Side-chain replacements in a minibinder against a restriction system protein

The starting design is a helical minibinder of 91 residues that rests its first and third helices against the target, a restriction system protein from Acidiphilium rubrum. All the complexes described here are models, and every binding outcome is a prediction drawn from them rather than a measurement.

Target sequence: MSGPGVARRRAGNCGMLLAGRGWSVQATRTTGDYGADIVAERDGVRLVVQCKRWSNAAGVTAVQEAHAAIAFYGAHRAAVMATSGFTRAAEALAGTTGTALIVPGRHDLDRVLGQ

Starting binder sequence: DLTIVEVGLIFIGIAIFIHEARKTGKGDLNEIKDLIKASKKIAKLAKKKAKDLEKASDPDDDAIREWKNARKTAKRNIKDLKALYADLKAQ

Co-folded model of the target and the binder:
């Protein structure tokens, strides 16, 4: 694996935000492969993250894929980062599954992911 | 009728089921057939829900997109479950 700079650039802005908060970040082998773009680790916690930079709010599918990725990557939790927010249905599914929902710049990553 | 959130929960279960069956090389063939049947029902429901929402005088574009995406996922699941069934039966 290349150094941290290469991993952050490949993982994009989502990866940079997590790395800035002390997460060790690796991009998955293919974007969207097994429902996650990033695997992040901090303090023994393994997080799978799906990153959405679309003009539309992220929906149920994003949450469903991120949560299922927990099993694929042996993670403890899933998160979805979406620049345009989330549908009400996505929020409901995330509440049921314990999936973290993050709008970059609007959420405190340590508070949302520290639980 | 199932809500979109309940469909999402079912899709999580199916994705995990397929992953575990592929990882172990084992799975209950009758359960796979049941999941194919359930996925076909969800595809029909999602098509109907999207179509009904498109007819509304004030269409909810987010809800329409949710159901269209659910239909796509259901159809992918049918394909993947059929492939899994065939692979396991051939063993």
């Amino acid at each position: 694996m290349s150094g941290p700079g290469v991993a952050r650039r490949r993982a994009g802005n989502c990866g940079m935000l997590l790395a800035g908060r002390g997460w060790s970040v690796q991009a998955t082998r293919t974007t969207g492969d097994y429902g996650a773009d990033i695997v992040a680790e901090r303090d023994g916690v393994r997080l799978v993250v799906q990153c959405k930079r679309w003009s539309n709010a992220a929906g149920v599918t994003a949450v469903q894929e991120a949560h299922a990725a927990i099993a694929f990557y042996g993670a403890h939790r899933a998160a979805v980062m979406a620049t345009s927010g989330f549908t009400r249905a996505a929020e409901a599914l995330a509440g049921t599954t314990g999936t973290a929902l993050i709008v970059p710049g609007r959420h405190d990553l340590d508070r949302v992911l520290g639980q | 009728d199932l809500t979109i959130v309940e469909v999402g929960l079912i899709f999580i279960g199916i994705a995990i089921f397929i992953h575990e069956a592929r990882k172990t090389g084992k799975g209950d063939l009758n359960e796979i057939k049941d999941l194919i049947k359930a996925s076909k029902k969800i595809a029909k429901l999602a098509k109907k829900k999207a179509k009904d929402l498109e007819k509304a005088s004030d269409p909810d574009d987010d809800a329409i997109r949710e159901w269209k995406n659910a239909r796509k996922t259901a159809k992918r699941n049918i394909k993947d479950l059929k492939a899994l069934y065939a692979d396991l039966k051939a063993q």

The binder's first helix makes mostly nonpolar contacts with a helical face of the target. Its Ile4 lies on target Val60, Val5 on Ala89 and Leu93, and Leu9 on Leu93 and Thr96. Further along, binder Phe11 and Ile12 meet target Gln64, with Ile12 also reaching His67, and binder His19 covers Ala71 and Phe72.

The third helix is more polar. Binder Asp62 sits against target Thr87, and binder Arg65 against Asn56, both in target loops. Binder Glu66 fits among target Gly59, Val60 and Thr87, hydrogen bonding to Thr87 and the Val60 backbone, while binder Arg76 forms a salt bridge with target Glu65. Each mutant alters the binder and is built from, and compared with, the running best.

Mutant 1. E66Y scores far below the starting design. The model cannot place this binder reliably, so there are no new contacts to inspect. A bulky phenol probably cannot reproduce the hydrogen bonds that the glutamate makes to target Thr87 and the Val60 backbone.

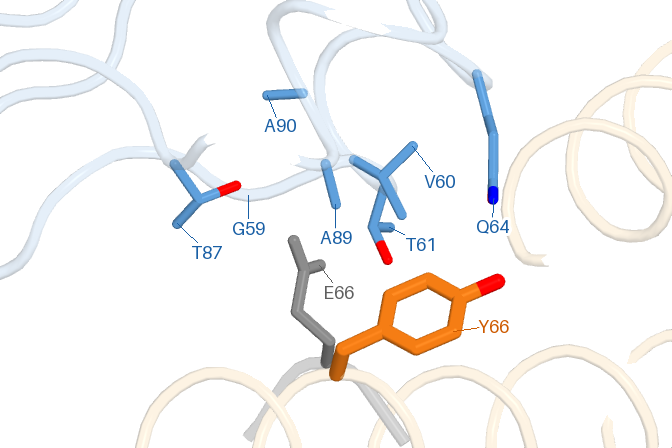
E66Y near target Gly59, Val60 and Thr87, with the old side chain in gray, the new one in orange and target residues in blue. Only one of the repeated predictions is pictured each time, with dashes for its possible hydrogen bonds; the text counts only contacts that most of the models share.

Mutant 2. L9I is predicted to be strongly deleterious. Binder Leu9 lies against target Leu93 and Thr96, whereas the mutant has no dependable docking position. Isoleucine is the same size but branches nearer the backbone, so shape may matter here as well as hydrophobicity.

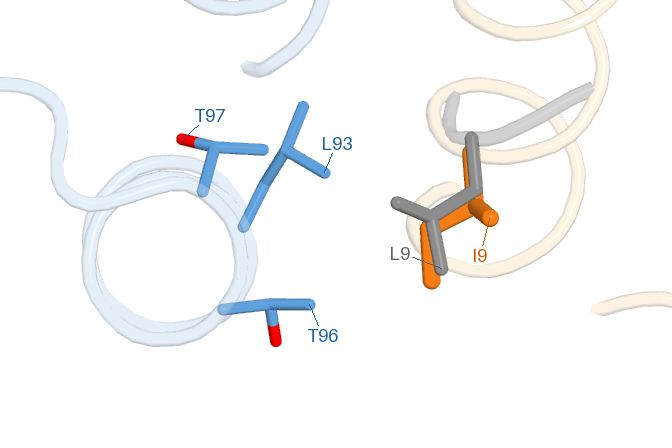
L9I beside target Leu93, Thr96 and Thr97.

Mutant 3. With G8I, F11Y and R76K together, we expect a much weaker binder, and its placement is uncertain. Isoleucine adds bulk in the first helix where glycine only grazes target Val60, Gln64 and Leu93. Tyrosine adds a hydroxyl to the ring against target Gln64, and lysine alters the partner of target Glu65. Any of these could be responsible.

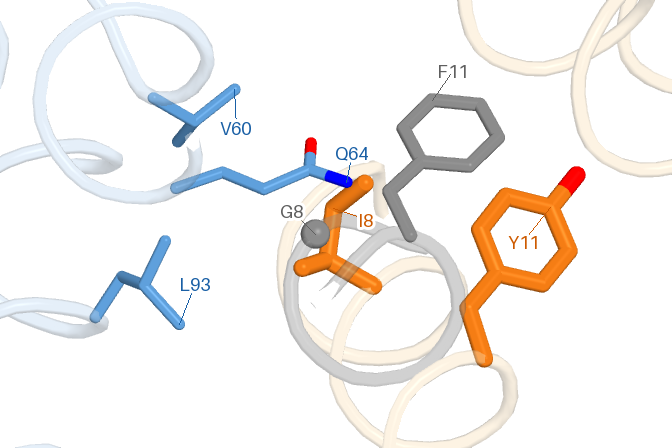
G8I and F11Y with target Val60, Gln64 and Leu93.

Mutant 4. The combination I4E, E66R and R76K scores well below the running best and finds no settled orientation. It puts a charge against the nonpolar target Val60, reverses the charge that faces Thr87 and again changes the salt bridge to target Glu65. The first two look chemically unfavorable, but their effects cannot be separated.

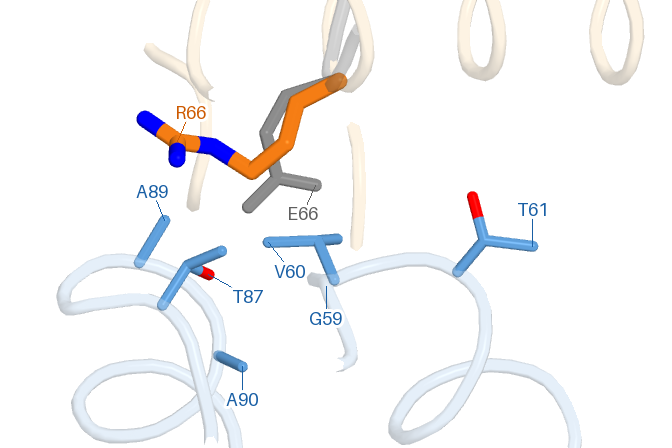
E66R overlaid on the earlier design's pose, near target Gly59, Val60 and Thr87.

Mutant 5. A much weaker binder is also expected from I12Y, H19I and R65Y. Tyrosine may crowd target Gln64 and His67, where binder Ile12 fits. The other replacements remove the imidazole on target Ala71 and Phe72 and the flexible arginine beside Asn56. Without a trustworthy complex, no single cause stands out.

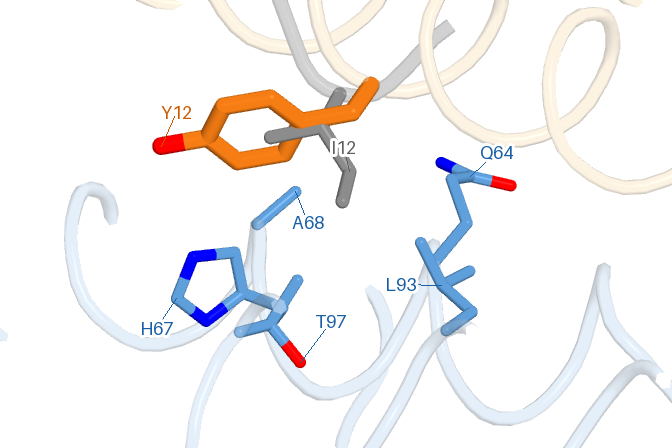
I12Y beside target Gln64, His67 and Ala68.

Mutant 6. I12E, R65K and N69D are jointly predicted to be highly deleterious, and the binding mode is unresolved. Burying a carboxylate where isoleucine meets target Gln64 and His67 could be costly. However, the contact with target Asn56 changes too, and a charge appears where binder Asn69 brushes Thr61.

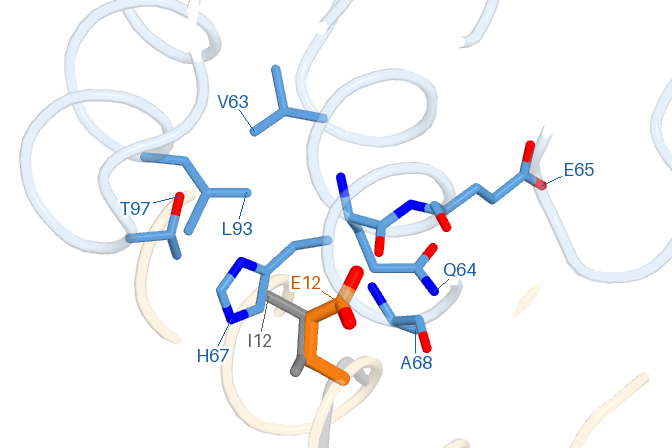
I12E superposed on the earlier design's pose, with target Gln64, His67 and Ala68.

Mutant 7. V5F scores far below the running best, still the starting design. The small valine nestles against target Ala89 and Leu93, and with phenylalanine the model loses any reliable fit. The ring is probably too large for this spot.

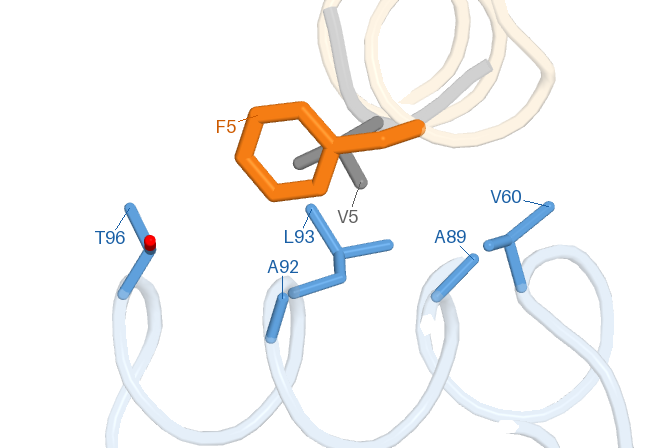
V5F next to target Ala89, Ala92 and Leu93.

Mutant 8. E66D is predicted to be beneficial and becomes the running best. Aspartate keeps the hydrogen bonds to target Thr87 and the Val60 backbone and stays against both residues, though it no longer meets Gly59. In the first helix, binder Ile16 gains contact with target Ala71 while Val5 leaves Ala89. The shorter side chain may hold the same bonds with less flexibility and let the binder settle a little differently.

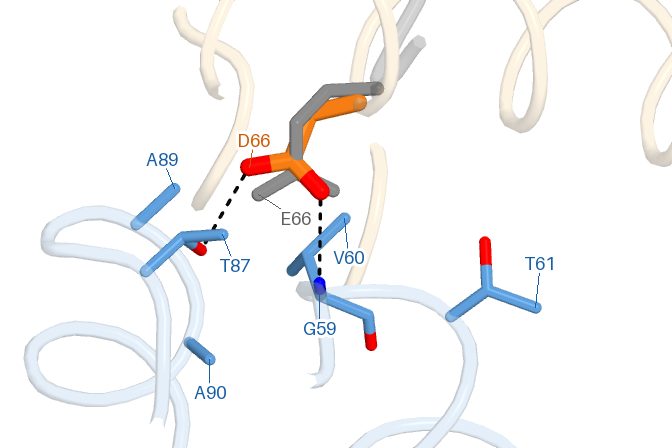
E66D among target Gly59, Val60 and Thr87.

Mutant 9. Adding I12N, A15F and N69Q gives what we expect to be a far weaker binder, with no credible placement. Asparagine takes away the nonpolar surface against target Gln64 and His67. Phenylalanine enlarges a residue that only skims target Ala68 and Phe72, and glutamine lengthens one near Thr61. Poorer packing and crowding are both plausible.

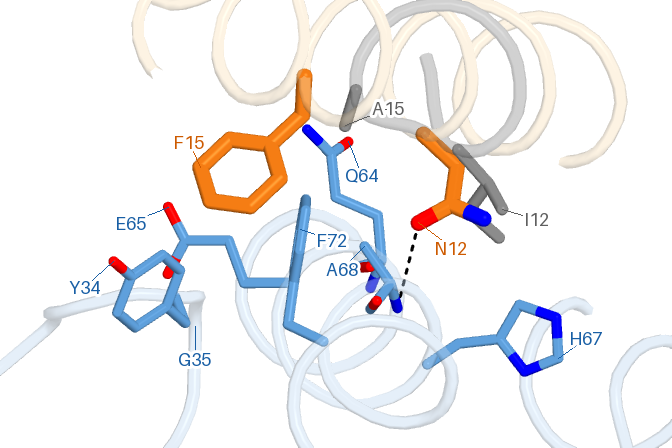
I12N and A15F with target Gln64, His67, Ala68 and Phe72.

Mutant 10. G8M scores far below the running best. Where glycine makes only glancing contact with target Gln64 and Leu93, methionine lies against both and against Val60. But binder Asp66 loses its hydrogen bond to target Thr87, suggesting that filling this space can disturb the third helix's hold.

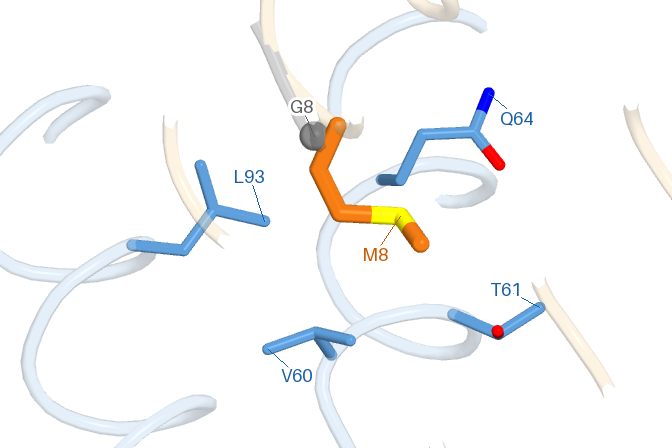
G8M between target Val60, Gln64 and Leu93.

Mutant 11. L9Y, F11R and D62N together are predicted to be severely deleterious, leaving the docking uncertain. They enlarge the residue on target Leu93 and Thr96, trade the ring on Gln64 for a charge, and neutralize the acid beside Thr87. Leu9 has already proved sensitive, but this mutant cannot single it out.

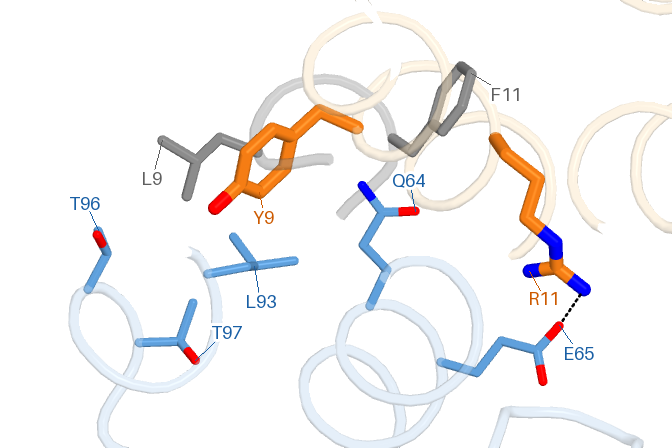
L9Y and F11R near target Gln64, Leu93 and Thr96.

Mutant 12. G8D is expected to make a much weaker binder. The modeled binder adopts a different pose, with Asp8 forming salt bridges to target Arg21 and Arg42 and a hydrogen bond to Trp23. A carboxylate presumably suits the original spot near target Leu93 poorly, and attractive contacts elsewhere do not make up for it.

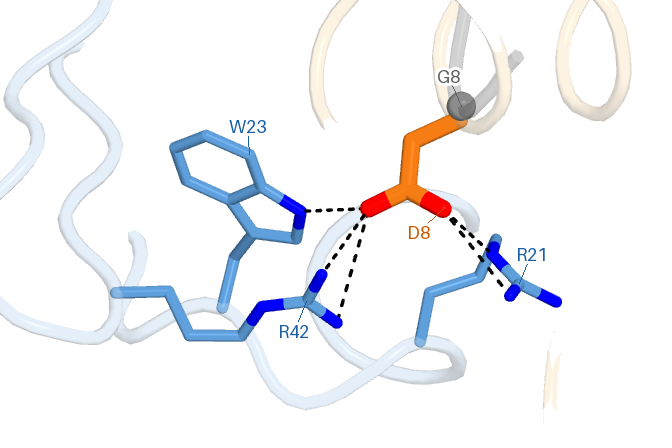
G8D with target Arg21, Trp23 and Arg42, the old binder overlaid on the new pose.

Mutant 13. N77Y scores above the running best and takes its place, retaining Asp66. The asparagine, in the third helix, has no consistent partner on the target. Tyrosine reaches across to lie against target Tyr34, in a loop, and hydrogen bonds to target Gln64. Its ring and polar tip apparently extend the interface without displacing an existing contact.

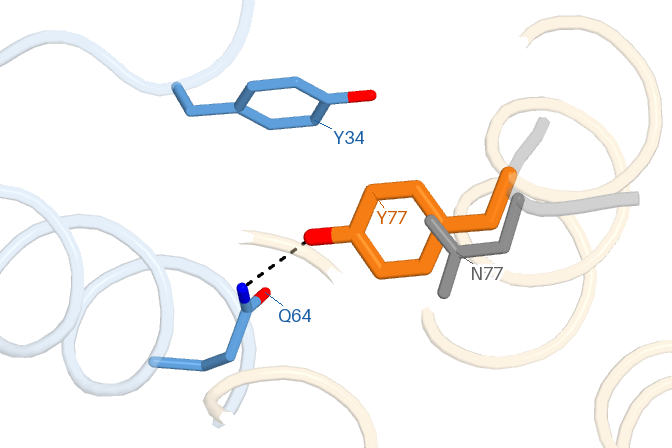
N77Y with target Tyr34 and Gln64.

Mutant 14. The set D62H, R65L and D66I is predicted to be very deleterious, and no stable binding mode emerges. All three alter the polar stretch facing target Asn56, Val60 and Thr87. An isoleucine side chain cannot make the hydrogen bonds of Asp66, a likely cost, though the other replacements may contribute.

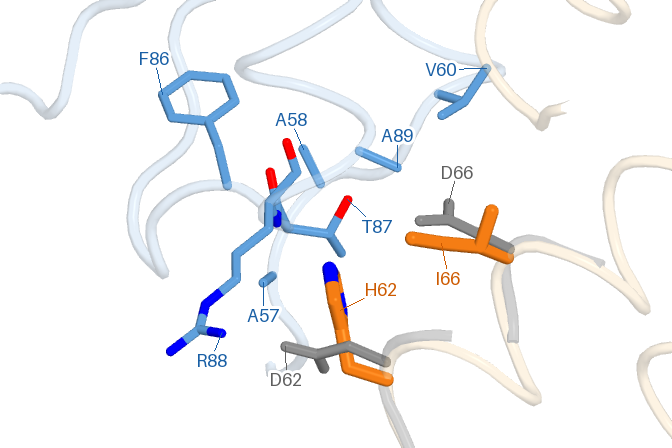
D66I and D62H superposed on the earlier design's pose, near target Ala57, Val60 and Thr87.

Mutant 15. G8M, now in the presence of Tyr77, scores below the running best, though by less than before. Methionine again meets target Val60, Gln64 and Leu93. This time binder Val5 loses its contact with Leu93, so the added packing again seems to come at another residue's expense.

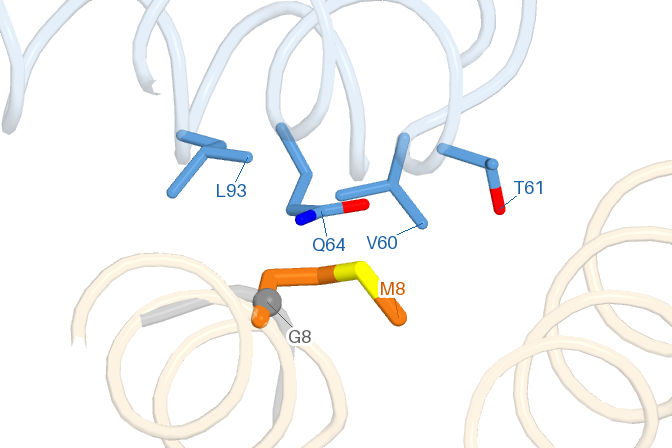
G8M in the Tyr77 design, with target Val60, Gln64 and Leu93.

Mutant 16. D62A is expected to yield a far weaker binder. Alanine still touches target Thr87, as aspartate does, so the contacts do not explain the drop. The aspartate's charge or an effect on the binder's own helix may matter.

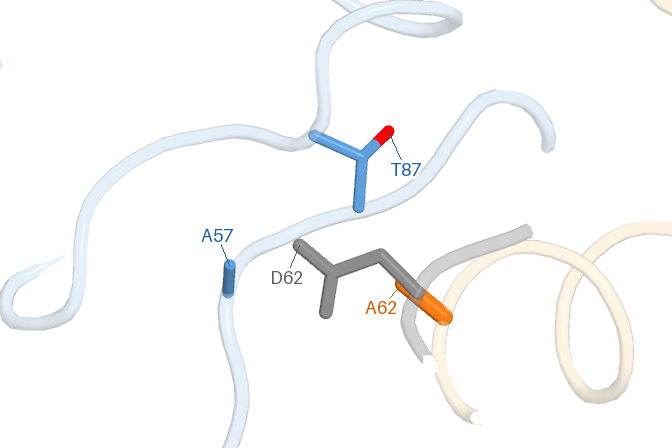
D62A beside target Ala57 and Thr87.

Mutant 17. G8M, G13P and T73S together are predicted to be beneficial, and all three enter the running best. Methionine fills the space by target Val60, Gln64 and Leu93, now without costing the contacts of binder Val5 or Asp66. Pro13, like the glycine before it, has no persistent target contact. Ser73 still grazes target Thr61 but leaves Gln64, and binder Arg76 loses its salt bridge to target Glu65. Since G8M alone scores lower, one or both companions presumably help. Proline might bend the first helix, or serine might make room, but neither is tested alone.

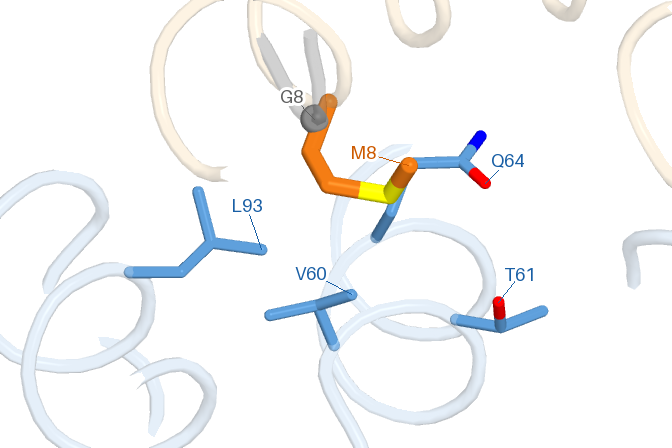
G8M in the triple mutant, with target Val60, Gln64 and Leu93.

The best design overall is mutant 17, which carries G8M, G13P, E66D, T73S and N77Y. It scores far above the starting design, and its interface is modeled with confidence.

Final binder sequence: DLTIVEVMLIFIPIAIFIHEARKTGKGDLNEIKDLIKASKKIAKLAKKKAKDLEKASDPDDDAIRDWKNARKSAKRYIKDLKALYADLKAQ

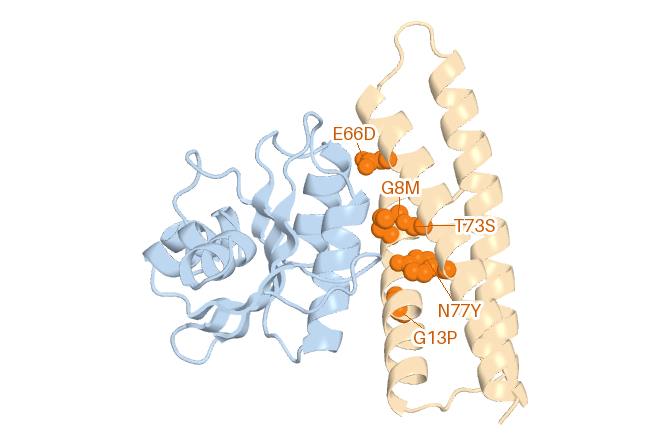
The final complex, with the target in pale blue, the binder in pale orange and side chains that differ from the start as orange spheres.

The predictions favor a closely fitted, largely nonpolar first helix. Binder Ile4, Val5 and Leu9 cover target Val60, Leu93 and Thr96, with valine preferred to phenylalanine at position 5 and leucine to isoleucine at 9. Binder Phe11, Ile12, Ile16 and His19 continue the strip from target Gln64 to Phe72, although their individual importance is untested. At position 8, methionine is favored only in the company of Pro13 and Ser73.

On the third helix, the models prefer a short acid at position 66, bonded to target Thr87 and the Val60 backbone, with aspartate kept at 62. They also favor tyrosine at 77, reaching target Tyr34 and Gln64. In the final complex that target loop is well engaged: binder Ala15 and Ile18 lie against Tyr34, Asp80 hydrogen bonds to it, and Arg76 forms a salt bridge with neighboring Asp33. The predictions argue against large rings at positions 5 and 66, an acid at 8, and added bulk that gains one contact by breaking another.